The target is a bacterial DUF86 domain-containing protein.

Target sequence: MDWSLIEQKLESLRRSIQRVKEKCPKNAAALGSDYDAQDILSLNLTRAVQMCVDIGTHLVARSEYPPPATMGKTFDILCESGIITADLANRLKKAVGFRNLAVHNYESINWAIVFAIATAHLQDFEEFAKAVVRLNDK

Starting nanobody (VHH), numbered sequentially along the chain: EVKLVESGGGLVQPGGSLRLSCAASGFTSEILLMGWYRQTPGKQRDLVADIIFEDFKDYGDSVKGRFTISRDNTKNTVYLQMNSLKPEDTAVYYCAAAILDGGPSYYWGQGTQVTVSS

Computed backbone of the complex, before any changes:
Amino acid sequence: MDWSLIEQKLESLRRSIQRVKEKCPKNAAALGSDYDAQDILSLNLTRAVQMCVDIGTHLVARSEYPPPATMGKTFDILCESGIITADLANRLKKAVGFRNLAVHNYESINWAIVFAIATAHLQDFEEFAKAVVRLNDK
Amino acid sequence: EVKLVESGGGLVQPGGSLRLSCAASGFTSEILLMGWYRQTPGKQRDLVADIIFEDFKDYGDSVKGRFTISRDNTKNTVYLQMNSLKPEDTAVYYCAAAILDGGPSYYWGQGTQVTVSS
Repeated sequence: MDWSLIEQKLESLRRSIQRVKEKCPKNAAALGSDYDAQDILSLNLTRAVQMCVDIGTHLVARSEYPPPATMGKTFDILCESGIITADLANRLKKAVGFRNLAVHNYESINWAIVFAIATAHLQDFEEFAKAVVRLNDK
Repeated sequence: EVKLVESGGGLVQPGGSLRLSCAASGFTSEILLMGWYRQTPGKQRDLVADIIFEDFKDYGDSVKGRFTISRDNTKNTVYLQMNSLKPEDTAVYYCAAAILDGGPSYYWGQGTQVTVSS
């Protein structure tokens, strides 16, 4: 287990979450007309999802499970391994859906949905970080 | 060299308040999670509250709404404001901190006694 790599990814995740909190406009309409906030939020939310996937992939690579075919499958394996709850796995898989949209089809982004993620779903990443930190004790 | 130093425990009447503090020193890596656990004799430590990153807080069910955890990352210090204290809150309260330096490691303070009785 490369805990130095995991620590680096957790630190990047922390900074990305903080950046979203700092730069999120006051409402969804304001985000829809603020191109700078759009860039900052989409980049940092995409990065947050990628950090969770990267950490999950590293954890799964030590397991007896075959390599996941998709980012979302990574979280299913973590759930089956008892590392995260099924509810958290489902929420993180939805975040992967956003990341894929933002990376591959930026012009189709619904900024009201981005605003909802930035204001009501950042805890999904924070819950993941806590689960990783709590793996320790062995 | 890693130290967690708790303070603020004591004897208080039911309905009263206490504020616990825990200062961490000797860490060479960022402290990702800090929190408070409590233990009564013969039982395992129970989560009271913790905080990860800047402000993501979690509370044990029996203290939610009465206790507030907060963190000052510039001082590596975590606080527990305990309001509306009840006799069942009587326990030794332990500060905890988690880092990933060479692997996930939990560090514990010496404990501070909180006693709630009339």

Every structure and every effect on binding described here was predicted by computation, not measured.

## Step 1: F56Y/G103L

The F56Y/G103L variant was expected to bind far more weakly than the starting design. F56 in the binder's CDR2 had rested against target Q123, E126, E127 and K130, while G103 in CDR3 only grazed target W3. With a hydroxyl added at one position and a bulky side chain at the other, the binder could not be placed reliably. Neither edit could be blamed alone, and the start remained the working design.

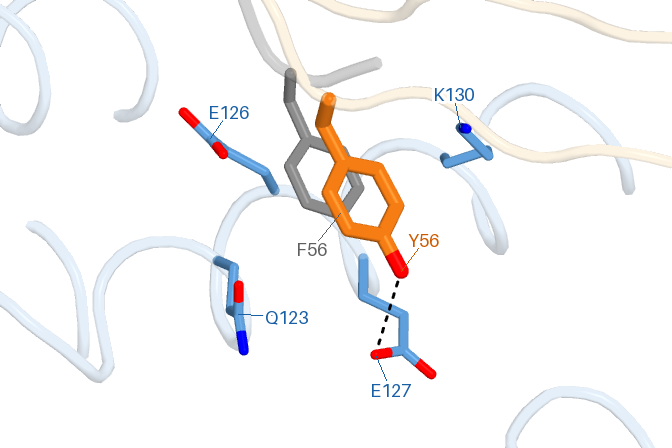
F56Y beside target Q123, E126, E127 and K130, with the old side chain gray, the new one orange and target residues blue. In every panel, a dashed line is a polar contact in that particular model; a bond that most other predictions lack is treated as absent in the text.

## Step 2: P104F

P104F was predicted to make the nanobody a looser binder than the working design. This CDR3 proline had lain against target W3 and N136, and the phenylalanine variant had no dependable bound structure. Proline restricts the backbone, so replacing it may have cost the loop a useful shape. The edit was dropped.

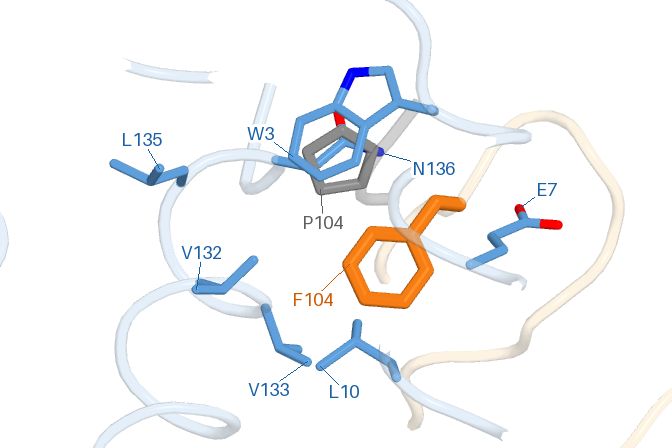
P104F among target residues including W3, V133, L135 and N136.

## Step 3: D58F

With D58F present, the binder's modelled hold on the target loosened sharply. D58 in CDR2 had formed a salt bridge with target K130, which an uncharged ring cannot do. Losing that pairing was a plausible cause, although the variant's position was too uncertain to show new contacts. D58 was kept.

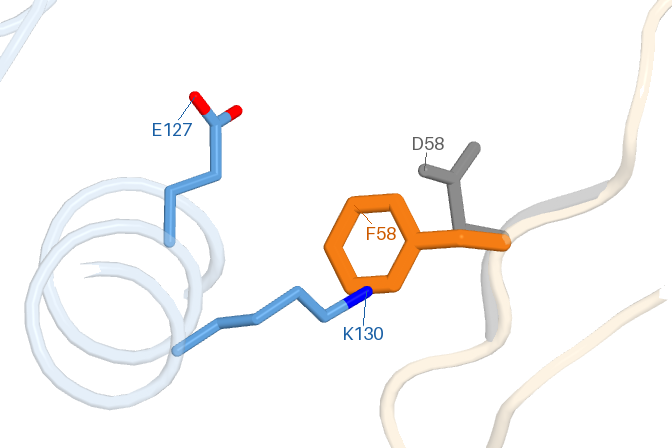
D58F laid onto the earlier design's pose, near target E127 and K130.

## Step 4: F56M

Against the working design, F56M lost heavily on predicted affinity and was discarded. No trustworthy pose emerged for it. Methionine is hydrophobic but flexible, which suggested that the surface formed by target Q123, E126, E127 and K130 favored the flat, rigid shape of phenylalanine.

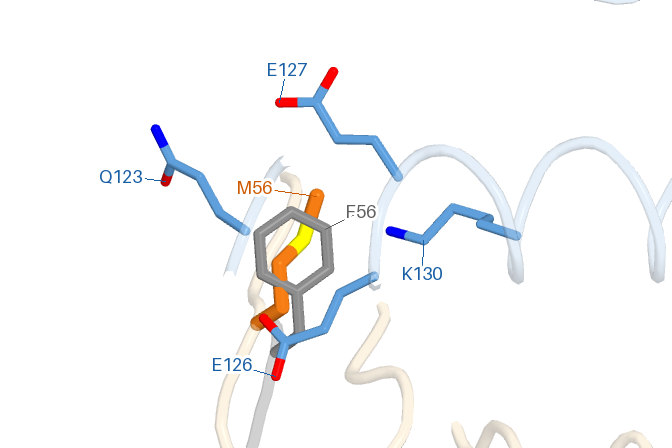
F56M next to target Q123, E126, E127 and K130.

## Step 5: D55S/L100V

The D55S/L100V variant was expected to bind about as tightly as the working design. In CDR2, serine traded a salt bridge with target K21 for a hydrogen bond, and removed a negative charge near target E126. In CDR3, the shorter valine still met target W3, E7 and L10 but no longer reached I6. Binder S29 gained a hydrogen bond to target E7, and binder L32 and E54 settled against target L10 and R14, respectively. Gains and losses may have cancelled, and neither edit was carried forward.

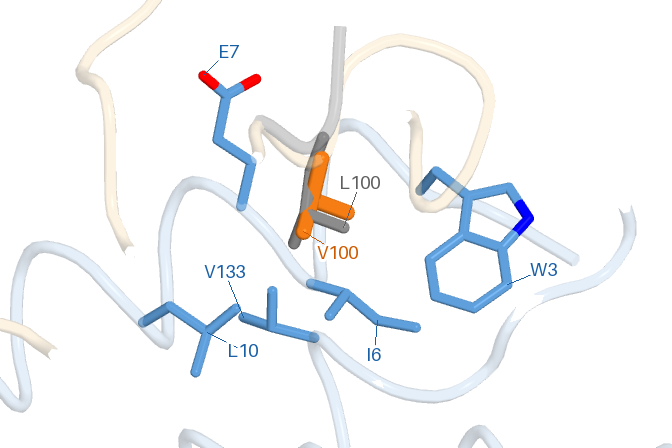
L100V with target W3, I6, E7, L10 and V133.

## Step 6: L100I

L100I made the nanobody a tighter binder in the prediction. Isoleucine kept leucine's contacts with target W3, E7 and L10 and exchanged I6 for V133, while binder Y106 came to rest against target R134. The two side chains are the same size, so branching nearer the backbone may have suited this largely nonpolar patch. L100I entered the working design.

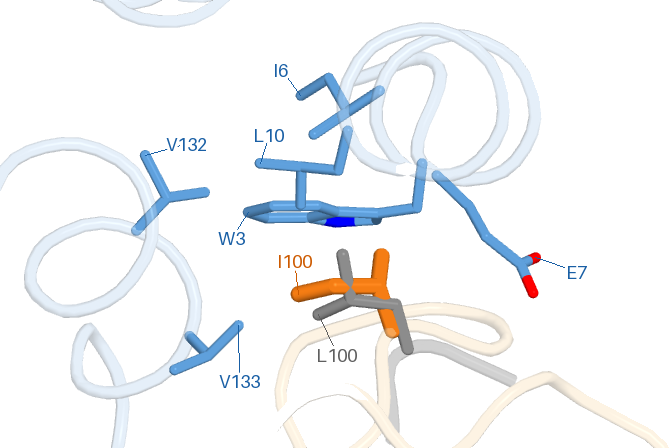
L100I surrounded by target W3, I6, E7, L10, V132 and V133.

## Step 7: P104H

Once P104H was present, the computed hold on the target became much looser. In the working design, the proline touched target W3, V133 and L135, whereas histidine met W3 and N136. Binder I100 also lost target L10, and binder Y106 lost target R134, suggesting that the larger, more polar ring disturbed CDR3 beyond its own position. Proline stayed.

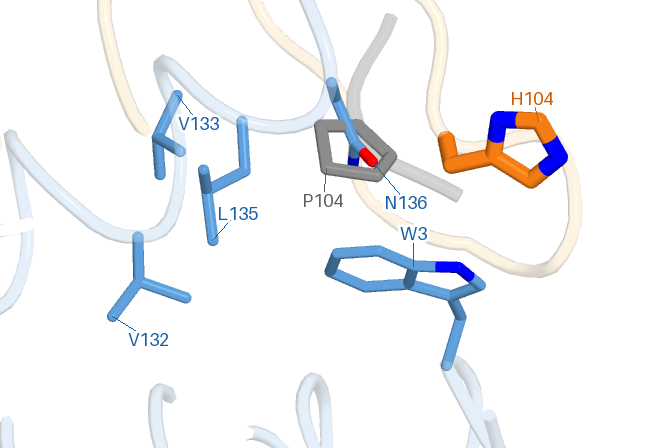
P104H near target W3, V133, L135 and N136.

## Step 8: S105R

Against the working design, S105R won on predicted affinity by a wide margin. Neither serine nor arginine at this CDR3 position made a lasting contact with the target, and binder I100 lost its contact with target V133. The contacts therefore did not explain the gain. An effect on loop shape or longer-range electrostatics was possible but unproven. S105R joined L100I in the working design.

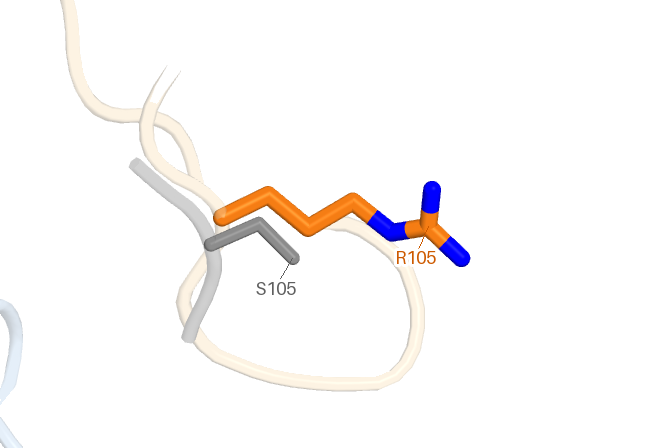
S105R, with no target residue close enough to be drawn.

## Step 9: L33K/F53L

The L33K/F53L variant was expected to bind much more weakly than the working design. L33 in CDR1 had leaned on target K130, and F53 in CDR2 had covered target L13, R14, I17 and A129. The variant could not be positioned with confidence. A positive charge beside K130 and the loss of a broad aromatic face were both possible causes, but this step could not separate them. Both edits were dropped.

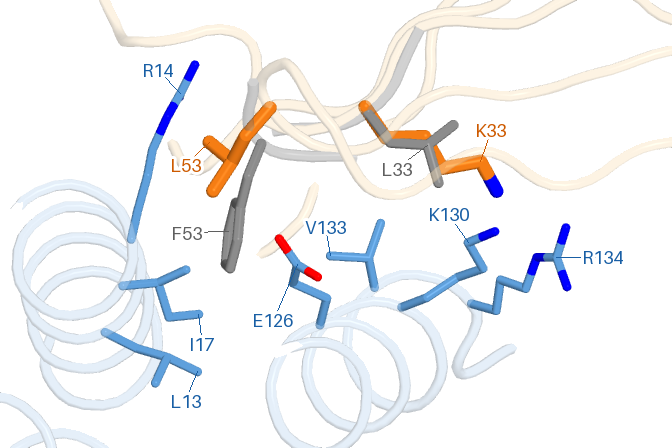
L33K/F53L laid onto the earlier design's pose, with target residues including R14, I17, K130 and V133.

## Step 10: P104S

P104S was predicted to produce a far looser binder and was not kept. Serine stayed against target W3 and hydrogen-bonded to E7, with backbone hydrogen bonds to E7 and N136, but it gave up V133 and L135. Elsewhere, binder D58 switched its salt bridge from target K130 to R134, and binder L33 moved from target K130 to V133. Binder L32 lost target V133, while binder I100 gained target E11. The new polar bonds apparently could not make up for the missing proline and the rearranged interface.

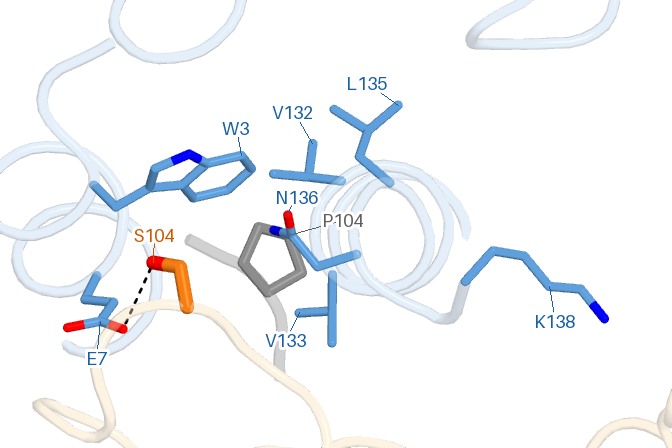
P104S with target residues including W3, E7, V133 and N136.

## Step 11: I31L/E54R

With I31L/E54R in place, the binder's modelled grip weakened greatly. In CDR1, position 31 lost its backbone hydrogen bond to target R14. In CDR2, arginine replaced the salt bridge between E54 and R14 with neighboring positive charges. Binder E30 also lost its bridge to R14, and binder L32 lost target L10. Charge repulsion was a natural explanation, though neither edit was tested alone. The working design was unchanged.

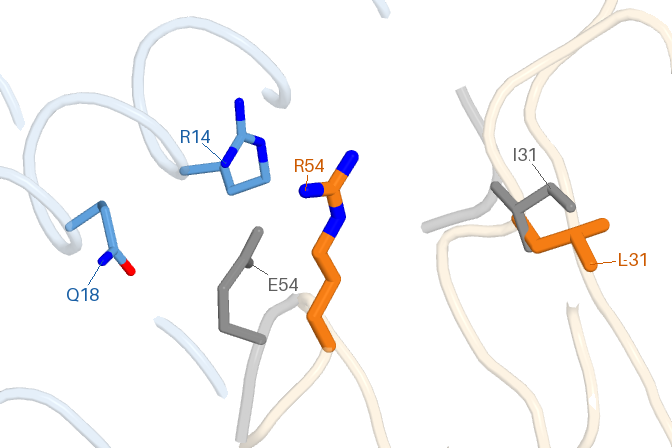
I31L/E54R beside target R14 and Q18.

## Step 12: E30P/I52L

The E30P/I52L variant beat the working design on computed affinity. E30 in CDR1 had bridged to target R14 while lying against the like-charged target E11, whereas proline only brushed target E7. In CDR2, leucine kept isoleucine's contacts with target A129 and K130 and added E126. Binder L33 gained target V133, while binder L32 and F53 lost target L10 and L13, respectively. Relief of repulsion, a stiffer CDR1 or better CDR2 packing could each have helped. Both edits were carried forward, with their separate shares unknown.

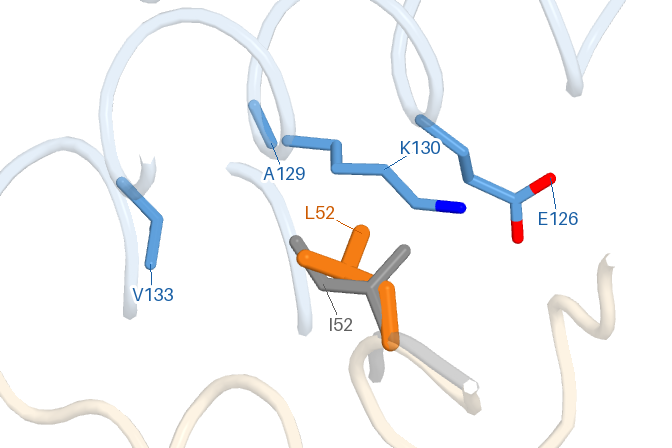
I52L against target E126, A129, K130 and V133.

## Step 13: G103L

The G103L variant was expected to bind more weakly than the new working design. Like glycine, leucine made only glancing contact with target W3, and binder I100 lost target L10. The extra bulk added no packing and may have displaced a loop that relied on glycine's backbone freedom. Glycine was retained.

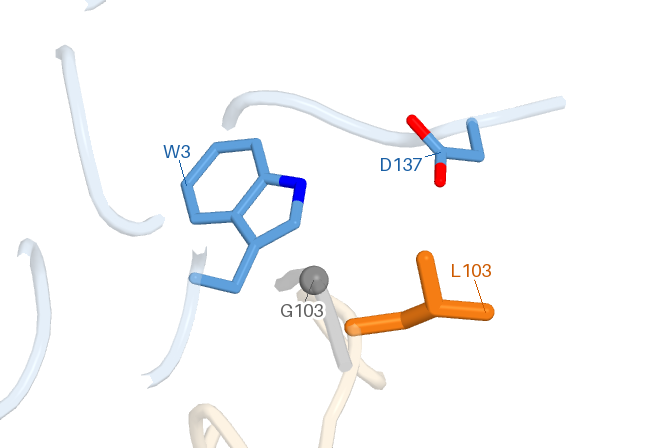
G103L near target W3 and D137.

## Step 14: G102N

G102N left predicted binding neither clearly tighter nor looser. Glycine at this CDR3 position had skimmed target W3, and asparagine made similarly faint contact with W3 and D137. The position seemed peripheral enough to accept a small polar side chain without benefiting from it. The edit was not adopted.

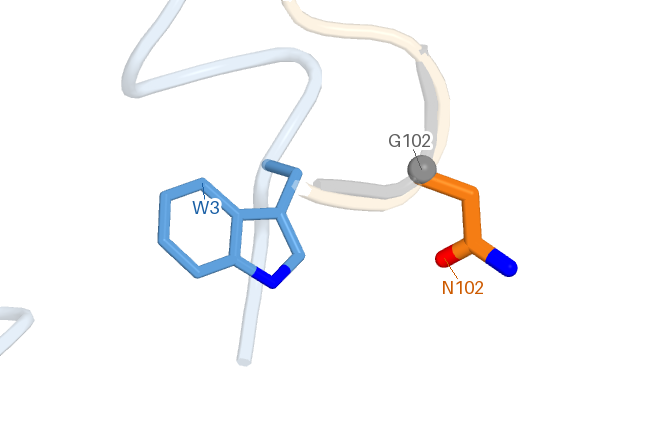
G102N beside target W3.

## Step 15: L33K

With L33K present on its own, the computed hold on the target loosened. Leucine had touched target K130 and V133, and lysine kept only K130. Target R134 also lost its salt bridge with binder D50 and its contact with binder Y106. A positive charge probably sat poorly near these basic target residues, so leucine stayed.

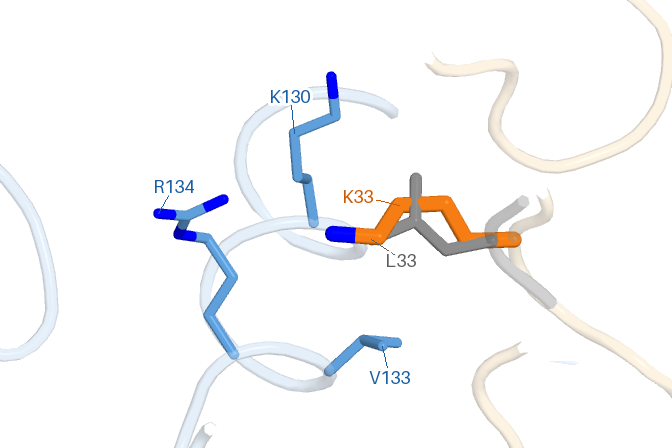
L33K with target K130, V133 and R134.

## Step 16: F56N

Against the working design, F56N lost on predicted affinity and was set aside. Asparagine touched target E126 and hydrogen-bonded to it, but did not reach Q123, E127 or K130. As with methionine, the result suggested that the broad phenyl ring mattered, even on a surface built from polar and charged residues.

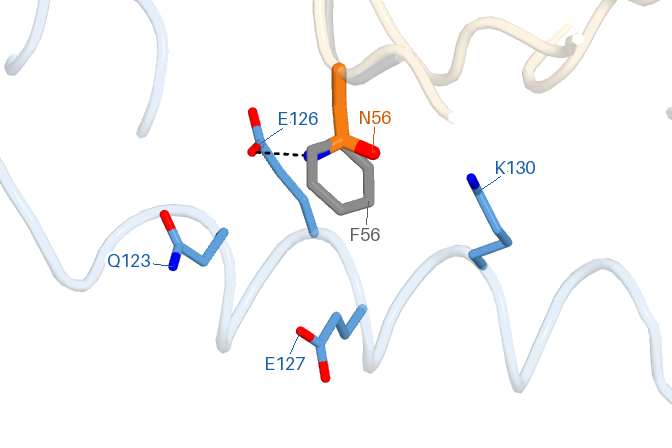
F56N facing target Q123, E126, E127 and K130.

## Step 17: I100Y

The I100Y variant was expected to bind far more weakly than the working design. Tyrosine kept target W3, E7 and L10 and added I6, V132 and V133, so lost contacts could not account for the result. Its large ring may have crowded the site, or its hydroxyl may have been buried at a cost. Isoleucine was retained.

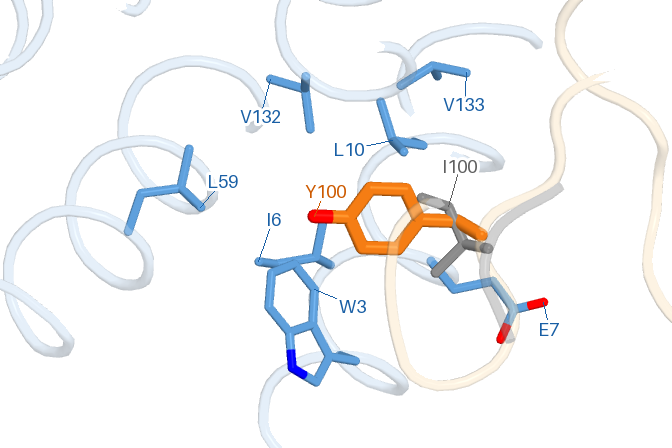
I100Y among target residues including W3, I6, L10, V132 and V133.

## Step 18: D50Y

D50Y was predicted to make the nanobody a much looser binder and was rejected. D50 in CDR2 had formed salt bridges with target K130 and R134, whereas tyrosine only lay against K130 and hydrogen-bonded to it. Binder F53 gained target E126, but binder L33 lost target K130 and V133, and binder F56 also lost K130. The ring probably displaced its neighbors as well as removing a well-placed charge.

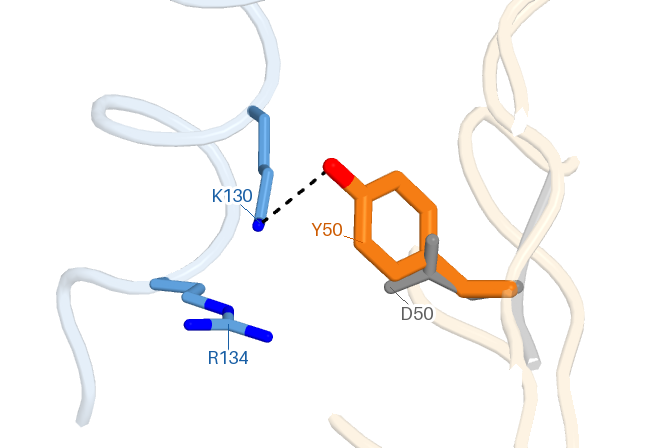
D50Y next to target K130 and R134.

## The final design

The best design overall carried E30P/I52L/L100I/S105R. It was predicted to bind far more tightly than the start, and its interface was modelled with confidence.

Final sequence: EVKLVESGGGLVQPGGSLRLSCAASGFTSPILLMGWYRQTPGKQRDLVADILFEDFKDYGDSVKGRFTISRDNTKNTVYLQMNSLKPEDTAVYYCAAAIIDGGPRYYWGQGTQVTVSS

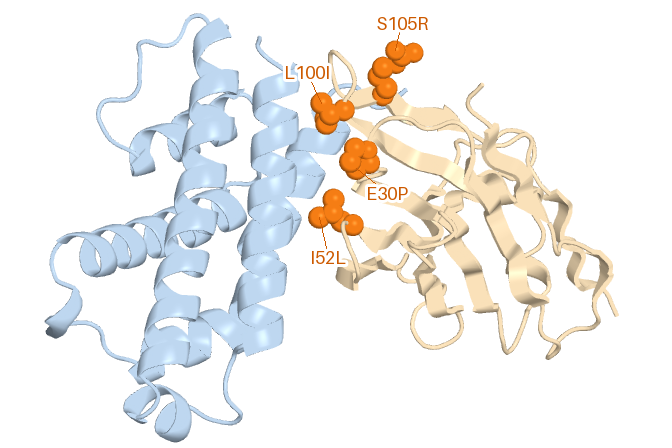
The whole final complex, with the target pale blue, the binder pale orange and the side chains that differ from the start as orange spheres.

## What the target favored

The predictions favored acidic CDR2 side chains facing the target's basic helical residues. Binder D50 paired with target K130 and R134, and binder D58 with K130, and an aromatic replacement at either position was very costly. Binder E54 paired with target R14, although its charge was reversed only alongside another edit. The bridge from binder D55 to target K21 appeared less important, also on the evidence of a paired edit.

Around those charges, the models favored hydrophobic binder residues: phenylalanine at 56 across target Q123, E126, E127 and K130, and leucine at 33 against target K130 and V133. Binder L52 and F53 extended this packing, but neither position was tested alone.

In CDR3, the predictions favored an aliphatic side chain at 100, best of all isoleucine, against target W3, E7 and L10. They also favored glycine at 103 and proline at 104, which lay against target W3 and V133 and outperformed every replacement tried. Arginine at 105 helped greatly without a steady contact, while proline at 30 in CDR1 was supported only together with L52.

The changes to avoid, on these predictions, were removing the acids that face target K130 and R134, placing positive charge at binder 33 or probably 54, replacing binder F56 or P104, and adding bulk at binder 100 or 103.